The target was the toluene tolerance protein of a Gammaproteobacteria bacterium: MKSKFIFFILFLLPFVNQAAFGDEPKATNPQMLIQTTTDEMLRQLGNNKEAIAEDSSIVMNIVEKLLIPHFAANTISRKVLGKHAKTITDEQKKKFSAAFRFYMVRFYSNAFSAYDDETIEYRSAPEYIGKKKVTIKTKLIQSGSKPVAIDYRMQRSGDSWKIIDLKIEGISMVISNRTQFGNKISQDGIDTVIAKLEYKNKKAQSHE

The starting design was a 79-residue minibinder: DDDDEKNFLKLLEETKSFLKKLKKSNDIDYYVQEVLAEKIVNDLEKAKSESSSEEAKKKRKDLYLKYSRLLKILIKMYY

Modelled complex:
């Protein structure tokens, strides 16, 4: 029951012609961006299943290369810092942003590693022309289960779009991280939180 | 039916147990799972307190069918 992943193989054929799309006009459809990104992620994971079993760092490489560039990582890290962004130095903000970016690599790698036989349904085709922000509504479907809502909040970025938030059953990932990291920063200070993130990131890269 | 209600209550207890483990770990890697597990607990507790009507029982079954899979994903990510 993987037919919905397969019907987008035609979009991969344009990747063979990426040079021809190097300066394409950018009224890019934000739903198609999410759909093609997710489909390619799942295809790469499926095609590398045995290699991943021997070296789990392959999942992080796929996520970092294919998924994370579509996130507005600097915007998200500033939102996660919340009120603390106004009281820390520019150097501390840069270090937090870099550490949080790789935290996102690790988080989504774990999420995609937990993926099994679910399909993704794209329920909305929102009007996006002339908009600065749109929400792409999707549902995670598994036989014998009720759908799980996964919504992407997108922001216009030049002629394309970046993900600025992801909601699972109405729970914002940005707000969730802001609450938890914000509390930890208040308790332990920004430098300690940065160091803990960097330690976790380095550990994941060493142990794969 | 009675099996659906038993499955609902089992899911609630499993999610509460997992949430307790996440909170005890106090690990930055599980911040999002903690928030999601807490939402699941809150939604199930609210539905548990509702009546024994067929509408309420159907709502509880729908929540079980949705959150059972979500909880399994969150637990798998904990590894």
């Amino acid at each position: 029951m993987k037919s919905k992943f397969i019907f987008f193989i035609l979009f991969l054929l344009p990747f063979v012609n990426q040079a021809a799309f190097g300066d394409e006009p950018k009224a890019t459809n934000p739903q198609m961006l999410i759909q093609t990104t997710t489909d390619e992620m799942l295809r790469q994971l499926g095609n590398n299943k045995e290699a991943i079993a021997e070296d789990s760092s392959i999942v992080m490489n796929i996520v970092e290369k294919l998924l994370i560039p579509h996130f507005a990582a600097n915007t998200i890290s500033r939102k996660v810092l919340g009120k603390h962004a106004k009281t820390i130095t520019d150097e501390q903000k840069k270090k937090f942003s870099a550490a949080f970016r790789f935290y996102m690599v690790r988080f989504y790698s774990n999420a995609f590693s937990a993926y099994d036989d679910e399909t993704i349904e794209y329920r909305s085709a929102p009007e996006y022309i002339g908009k600065k922000k749109v929400t792409i509504k999707t549902k995670l479907i598994q036989s014998g289960s009720k759908p799980v809502a996964i919504d992407y909040r997108m922001q216009r970025s030049g002629d394309s779009w970046k993900i600025i938030d992801l909601k699972i059953e109405g729970i914002s990932m940005v707000i969730s991280n802001r609450t938890q990291f914000g509390n930890k920063i208040s308790q332990d200070g920004i430098d300690t939180v940065i160091a803990k993130l960097e330690y976790k990131n380095k550990k994941a890269q060493s142990h794969e | 039916d009675d099996d659906d209600e038993k499955n609902f209550l089992k899911l609630l207890e499993e999610t509460k147990s997992f949430l307790k483990k996440l909170k005890k770990s106090n690990d930055i890697d599980y911040y999002v799972q903690e928030v999601l597990a807490e939402k699941i607990v809150n939604d199930l507790e609210k539905a548990k307190s509702e009546s024994s009507s067929e509408e309420a029982k159907k709502k509880r079954k729908d929540l079980y069918l949705k959150y059972s899979r979500l909880l399994k994903i969150l637990i798998k990510m904990y590894y």

The site combined hydrophobic target residues, including Phe107, Ile171, Met173 and Phe181, with charged ones such as Glu118, Lys146, Glu169 and Lys200. The binder met it with helices 2 and 3 and the loop preceding helix 2. Throughout, residues numbered above 100 belong to the target and the rest to the binder. All structures, and all gains, losses and neutral effects, were computed rather than measured. Each mutant was compared with the best design so far, termed the template.

## Lys66→Thr and Arg69→Asn

The predicted outcome of Lys66→Thr with Arg69→Asn was a loss of binding. Both helix 3 residues gave up salt bridges, to Glu169 and Glu118 respectively. Thr66 still touched Glu169, while Asn69 lost the hydrogen bond to Gln142 and lay against Ser145 and Val148. Lost charge pairing was a plausible cause, although the two effects could not be separated.

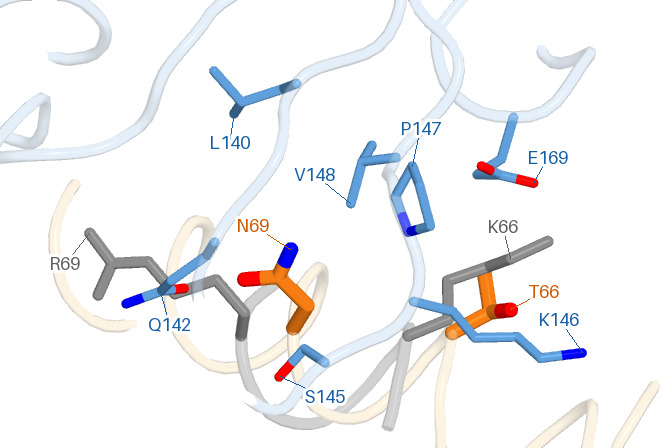
Arg69→Asn and Lys66→Thr, with old side chains in gray, new ones in orange, and target residues including Gln142, Val148 and Glu169 in blue. These views use one predicted model apiece and draw its polar contacts as dashes; some don't hold up in repeat predictions, and the text doesn't count them.

## Lys39→Val and Lys66→Met

For the Lys39→Val, Lys66→Met mutant, binding was expected to be far weaker than the template's. Both lysines had contacted Glu169. Val39, in helix 2, reached only Ile171, and Met66 touched Glu169 without a salt bridge. Other contacts also shifted, but the result suggested that this carboxylate favored positive neighbors.

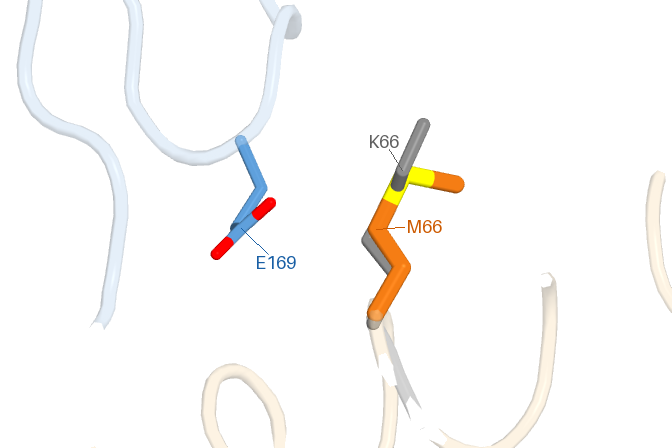
Lys66→Met beside target Glu169, with the old binder superimposed on the new pose.

## Arg69→Gln

Taken alone, Arg69→Gln was predicted to tighten binding. The arginine's links to Glu118 and Gln142 gave way to a hydrogen bond with the Leu140 backbone and packing against Ser145 and Val148. Leu70 gained hydrophobic contacts, and Lys76 paired with Asp116. The Glu118 salt bridge thus appeared dispensable, and this mutant became the template.

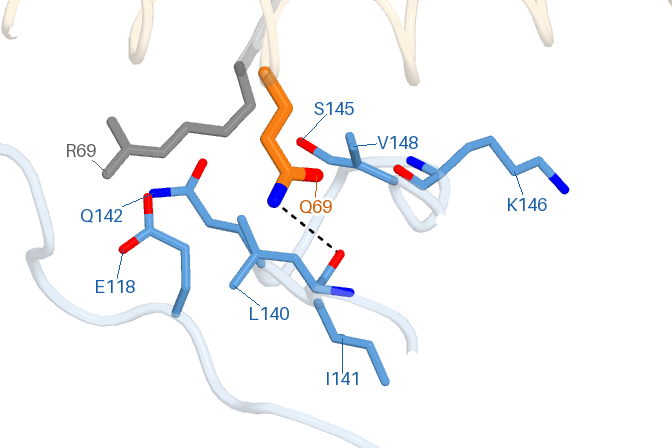
Arg69→Gln among target Glu118, Leu140, Ser145 and Val148.

## Tyr31→Val and Gln69→Phe

Tyr31→Val with Gln69→Phe was a computed improvement on the template. Phe69 lost the backbone hydrogen bond but spread across Glu118, Leu140, Ile141, Gln142, Ser145 and Val148. Val31, in helix 2, kept Gln180 and released Phe181. The ring's broad packing was the likelier source of the gain, although it was not tested separately. Both mutations were carried forward.

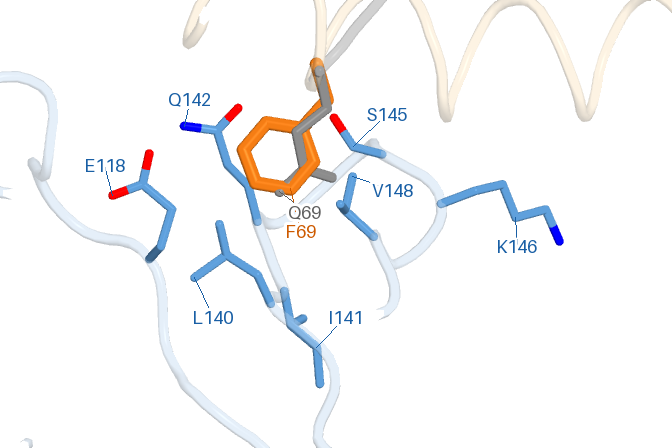
Gln69→Phe with target Glu118, Leu140, Ile141, Gln142 and Val148.

## Val31→Gln and Leu70→Ala

Val31→Gln with Leu70→Ala resulted in a modelled loss of binding. Gln31 added a hydrogen bond to Asn177 and contact with Phe181, but Ala70 scarcely reached Val148, against which the leucine had rested. The lost hydrophobic packing may have outweighed the new polar bond.

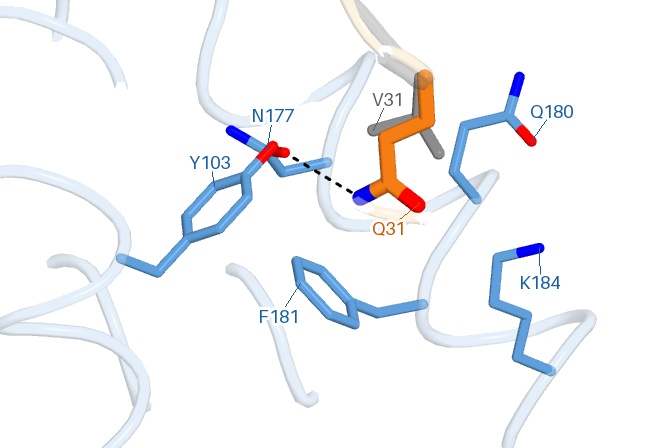
Val31→Gln near target Asn177, Gln180 and Phe181.

## Leu9→Lys and Ser52→Asp

With Leu9→Lys and Ser52→Asp, expected binding was on par with the template's. Neither position, in helix 1 and a loop respectively, contacted the target consistently before or after, which probably explained the tolerance. The template was retained.

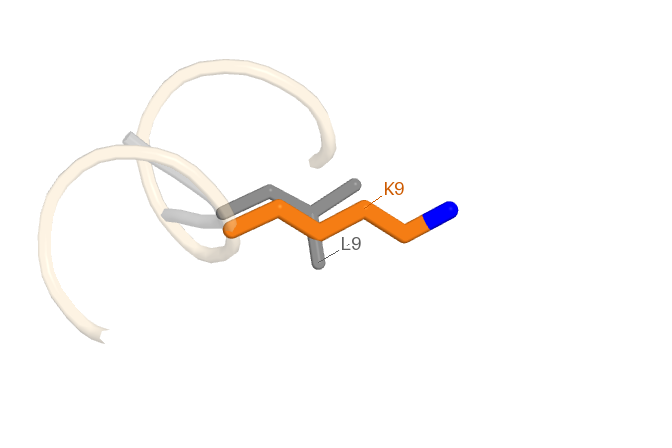
Leu9→Lys, with no target residue near enough to be drawn.

## Val35→Gln

The Val35→Gln mutant was predicted to bind about as tightly as the template. The valine, in helix 2, had rested against Ser176, whereas glutamine only grazed Ile171, Ser176 and Gln180. That packing apparently contributed little, and the mutation was not adopted.

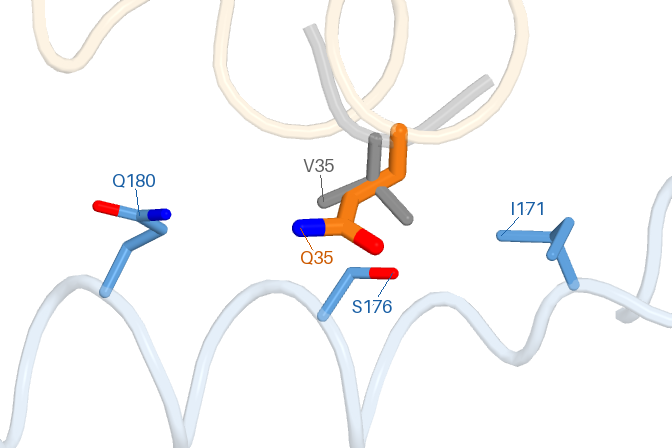
Val35→Gln beside target Ile171, Ser176 and Gln180.

## Val31→Phe and Phe69→His

Val31→Phe with Phe69→His registered no real change in computed binding. Phe31 extended from Gln180 to Phe181 and Lys184. His69 lost Ile141 and Val148 but kept the other ring contacts and hydrogen-bonded to Glu118. A polar ring may therefore have served at 69, unless opposing effects cancelled. Neither mutation was kept.

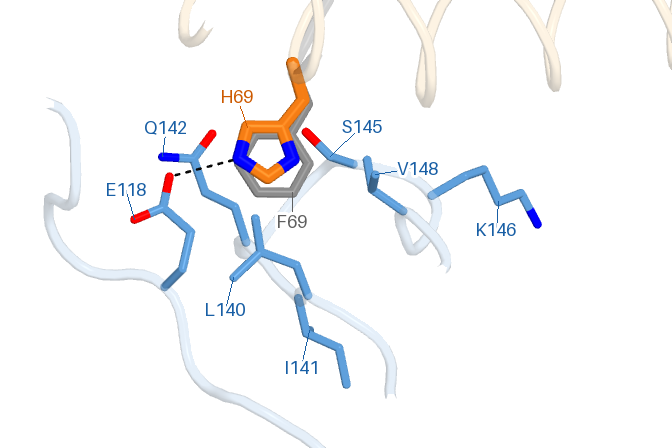
Phe69→His among target Glu118, Leu140, Gln142 and Ser145.

## Lys39→Glu and Phe69→Leu

The outcome of Lys39→Glu with Phe69→Leu was a predicted loss of binding. Glu39 kept Ile171 but left Glu169, as like charges would tend to do. Leu69 no longer reached Glu118, Leu140 or Ile141. Repulsion, reduced packing or both could have been responsible.

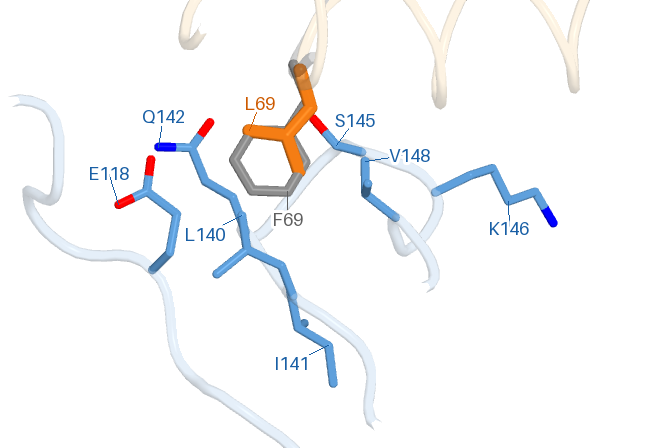
Phe69→Leu with target Leu140, Gln142, Ser145 and Val148.

## Ile28→Tyr and Leu65→Met

For Ile28→Tyr with Leu65→Met, binding was expected to match the template's. In the loop, Tyr28 retained most of the isoleucine's partners, exchanged Lys200 for Val193 and bonded to Tyr103 through its backbone. Met65, like the leucine, lay against Ser145 and Lys146. The packing seemed equivalent, and the template stood.

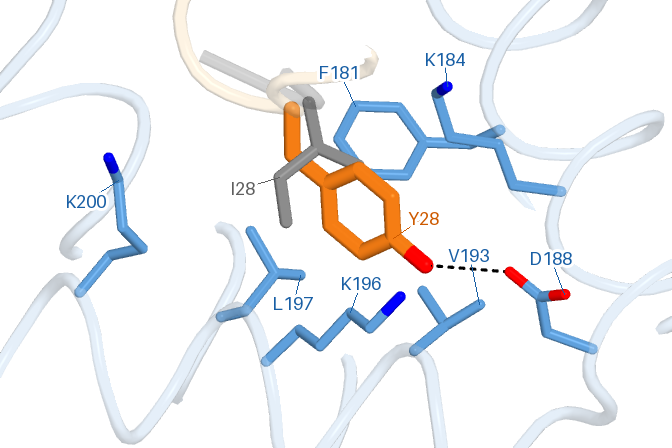
Ile28→Tyr among target Phe181, Val193, Leu197 and Lys200.

## Asp62→Glu

On its own, Asp62→Glu left modelled affinity about the same. The longer helix 3 side chain still touched Lys146 but lost the salt bridge to it, suggesting that this ion pair mattered little. Asp62 was retained.

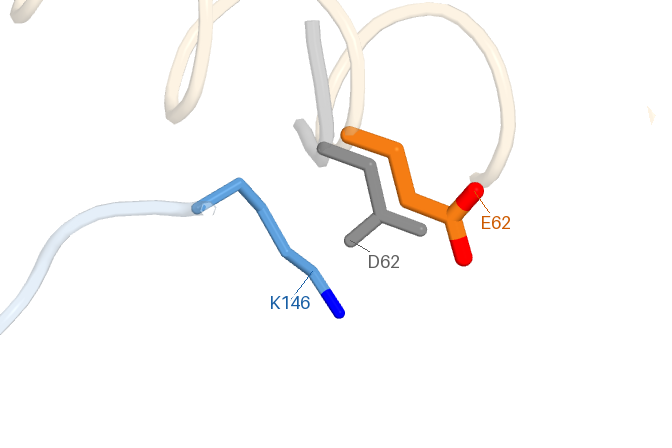
Asp62→Glu beside target Lys146.

## Leu65→Lys

Leu65→Lys amounted to no predicted change from the template and was not kept. Contact with Ser145 and Lys146 persisted, perhaps because the aliphatic part of lysine could stand in for leucine.

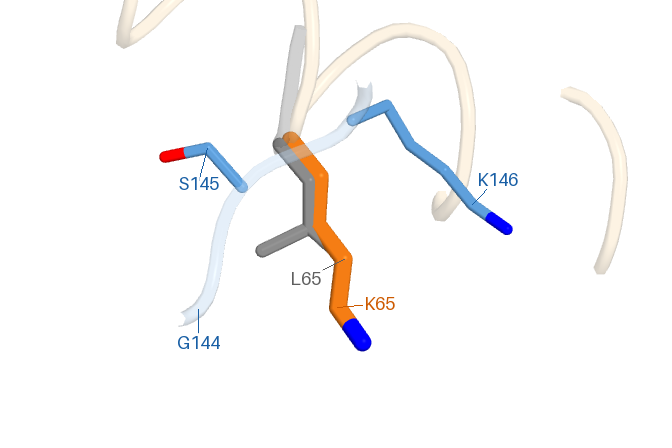
Leu65→Lys near target Gly144, Ser145 and Lys146.

## Ile73→Phe

Ile73→Phe produced no real change in computed binding. The isoleucine, in helix 3, had only brushed Ala114 and Leu140, whereas the ring settled against both and Ala111. The contacts did not explain why this brought no benefit, and Ile73 remained.

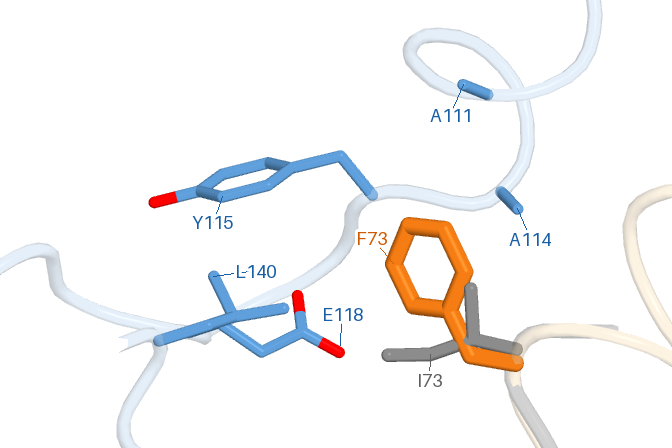
Ile73→Phe with target Ala111, Ala114 and Leu140.

## Val31→Tyr and Tyr78→Val

For Val31→Tyr with Tyr78→Val, binding was expected to be stronger than the template's. The restored tyrosine touched Ser176 as well as Gln180, while the Ile28 backbone gained a hydrogen bond to Gln180 and Val35 moved from Ser176 to Ile171. Position 78, in helix 3, had no lasting target contact in either form. A better fit around Gln180 was plausible, but an indirect effect of Val78 could not be excluded. This mutant became the template.

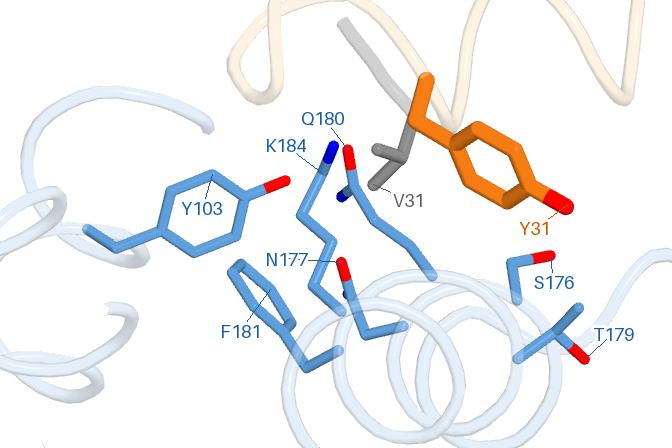
Val31→Tyr among target Ser176, Gln180 and Phe181.

## Lys72→Arg

Taken alone, the Lys72→Arg mutant was modelled as binding about as tightly as the template. Either basic side chain donated a hydrogen bond from helix 3 to Gln142, consistent with a conservative exchange. Lys72 was kept.

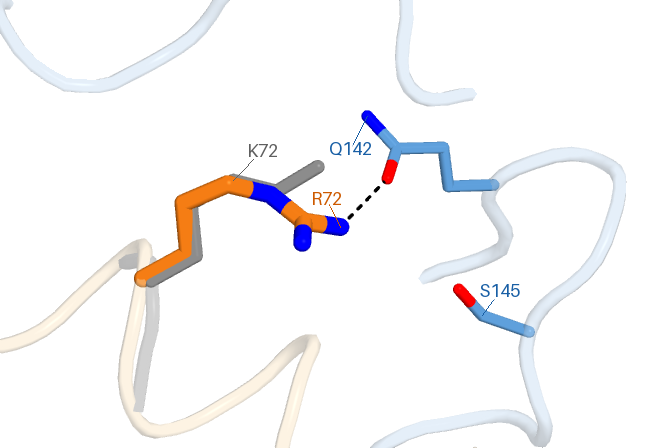
Lys72→Arg beside target Gln142 and Ser145.

## Ile28→Leu and Phe69→Pro

Ile28→Leu with Phe69→Pro was a large predicted regression from the template. Leu28 lost Gln180 and Lys184 but gained Phe181 and Lys196. Pro69 reduced the ring's extensive packing to glancing contact with Gln142 and Ser145. Since proline also disrupts helical hydrogen bonding, it was the more probable cause.

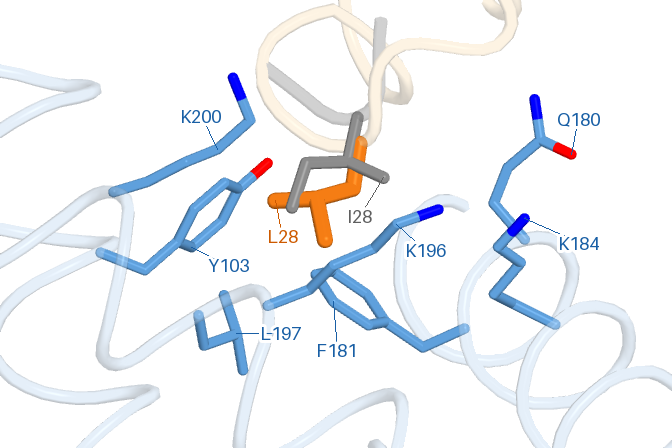
Ile28→Leu among target Gln180, Phe181, Leu197 and Lys200.

## Lys39→Glu and Met77→Glu

The computed outcome of Lys39→Glu with Met77→Glu was a severe loss of binding. Glu39 again lost contact with Glu169. Near the end of helix 3, Glu77 kept Ala111 but not Phe107 or Asn110. Placing one carboxylate near another, and a second beside an aromatic surface, may both have been costly.

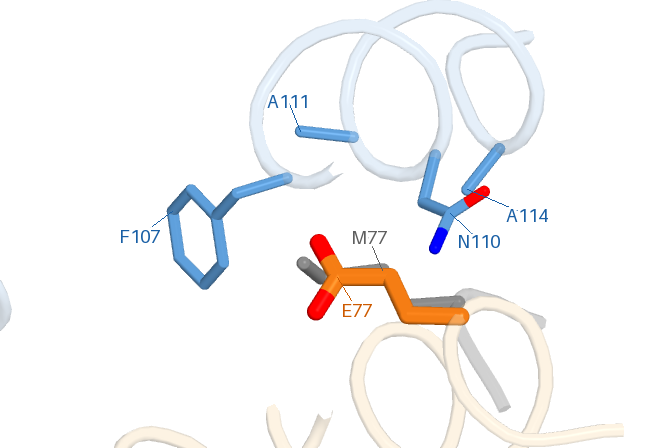
Met77→Glu with target Phe107, Asn110 and Ala111.

## Val32→Met and Met77→Gly

With Val32→Met and Met77→Gly, expected binding was weaker than the template's. Met32, in helix 2, kept Phe107 and Met173 and added Ser176 and Asn177. Gly77 lost Phe107 and Ala111 and hardly met Asn110. Removing the methionine's packing was the likelier cause, although crowding by Met32 remained possible.

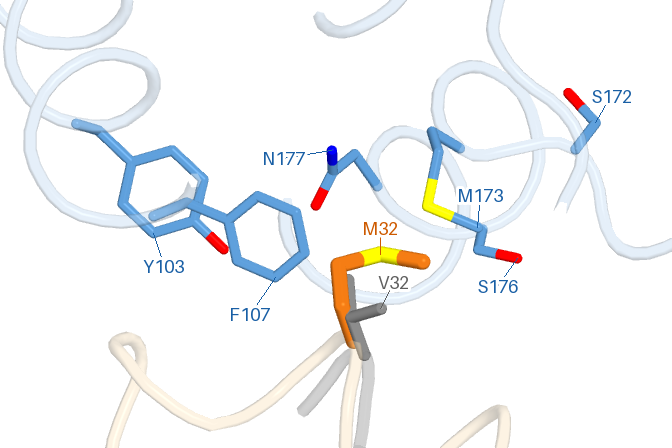
Val32→Met among target Phe107, Met173, Ser176 and Asn177.

## The resulting design

The best design was the template established by Val31→Tyr and Tyr78→Val: DDDDEKNFLKLLEETKSFLKKLKKSNDIDYYVQEVLAEKIVNDLEKAKSESSSEEAKKKRKDLYLKYSFLLKILIKMVY

It differed from the start only by Arg69→Phe and Tyr78→Val, yet was predicted to bind far better, with a confidently modelled interface.

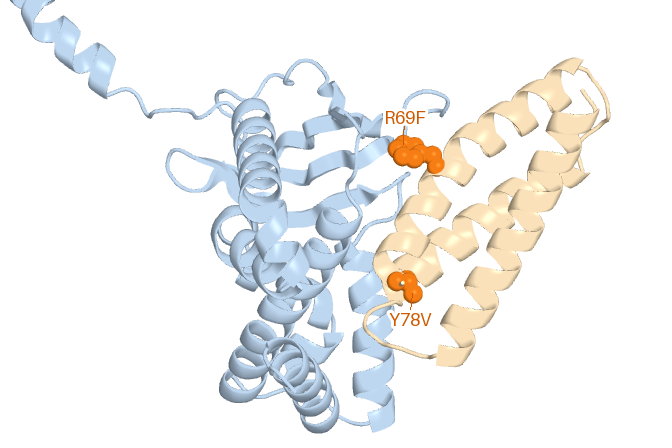
The final complex, with the target in pale blue, the binder in pale orange and side chains differing from the start as orange spheres.

Overall, the predictions favored an aromatic ring at binder position 69, covering the target surface around Leu140 and Val148, and lysines at 39 and 66 beside Glu169. They also favored substantial hydrophobic side chains at 77, against Phe107, and at 70, against Val148. Tyr31 lay against Gln180 in the best design, which retained hydrophobic Ile28, Val32 and Leu36 and the acidic Asp27 and Asp29 facing Lys200. Most of these preferences were inferred from paired mutations.

Positions 35, 62, 65, 72 and 73 tolerated the replacements tried without predicted benefit, so added contact alone was no guarantee of a gain. The predictions disfavored mutants that removed or reversed positive charge near Glu169, cut back the side chains at 70 or 77, placed an acid at 77, or introduced proline at 69.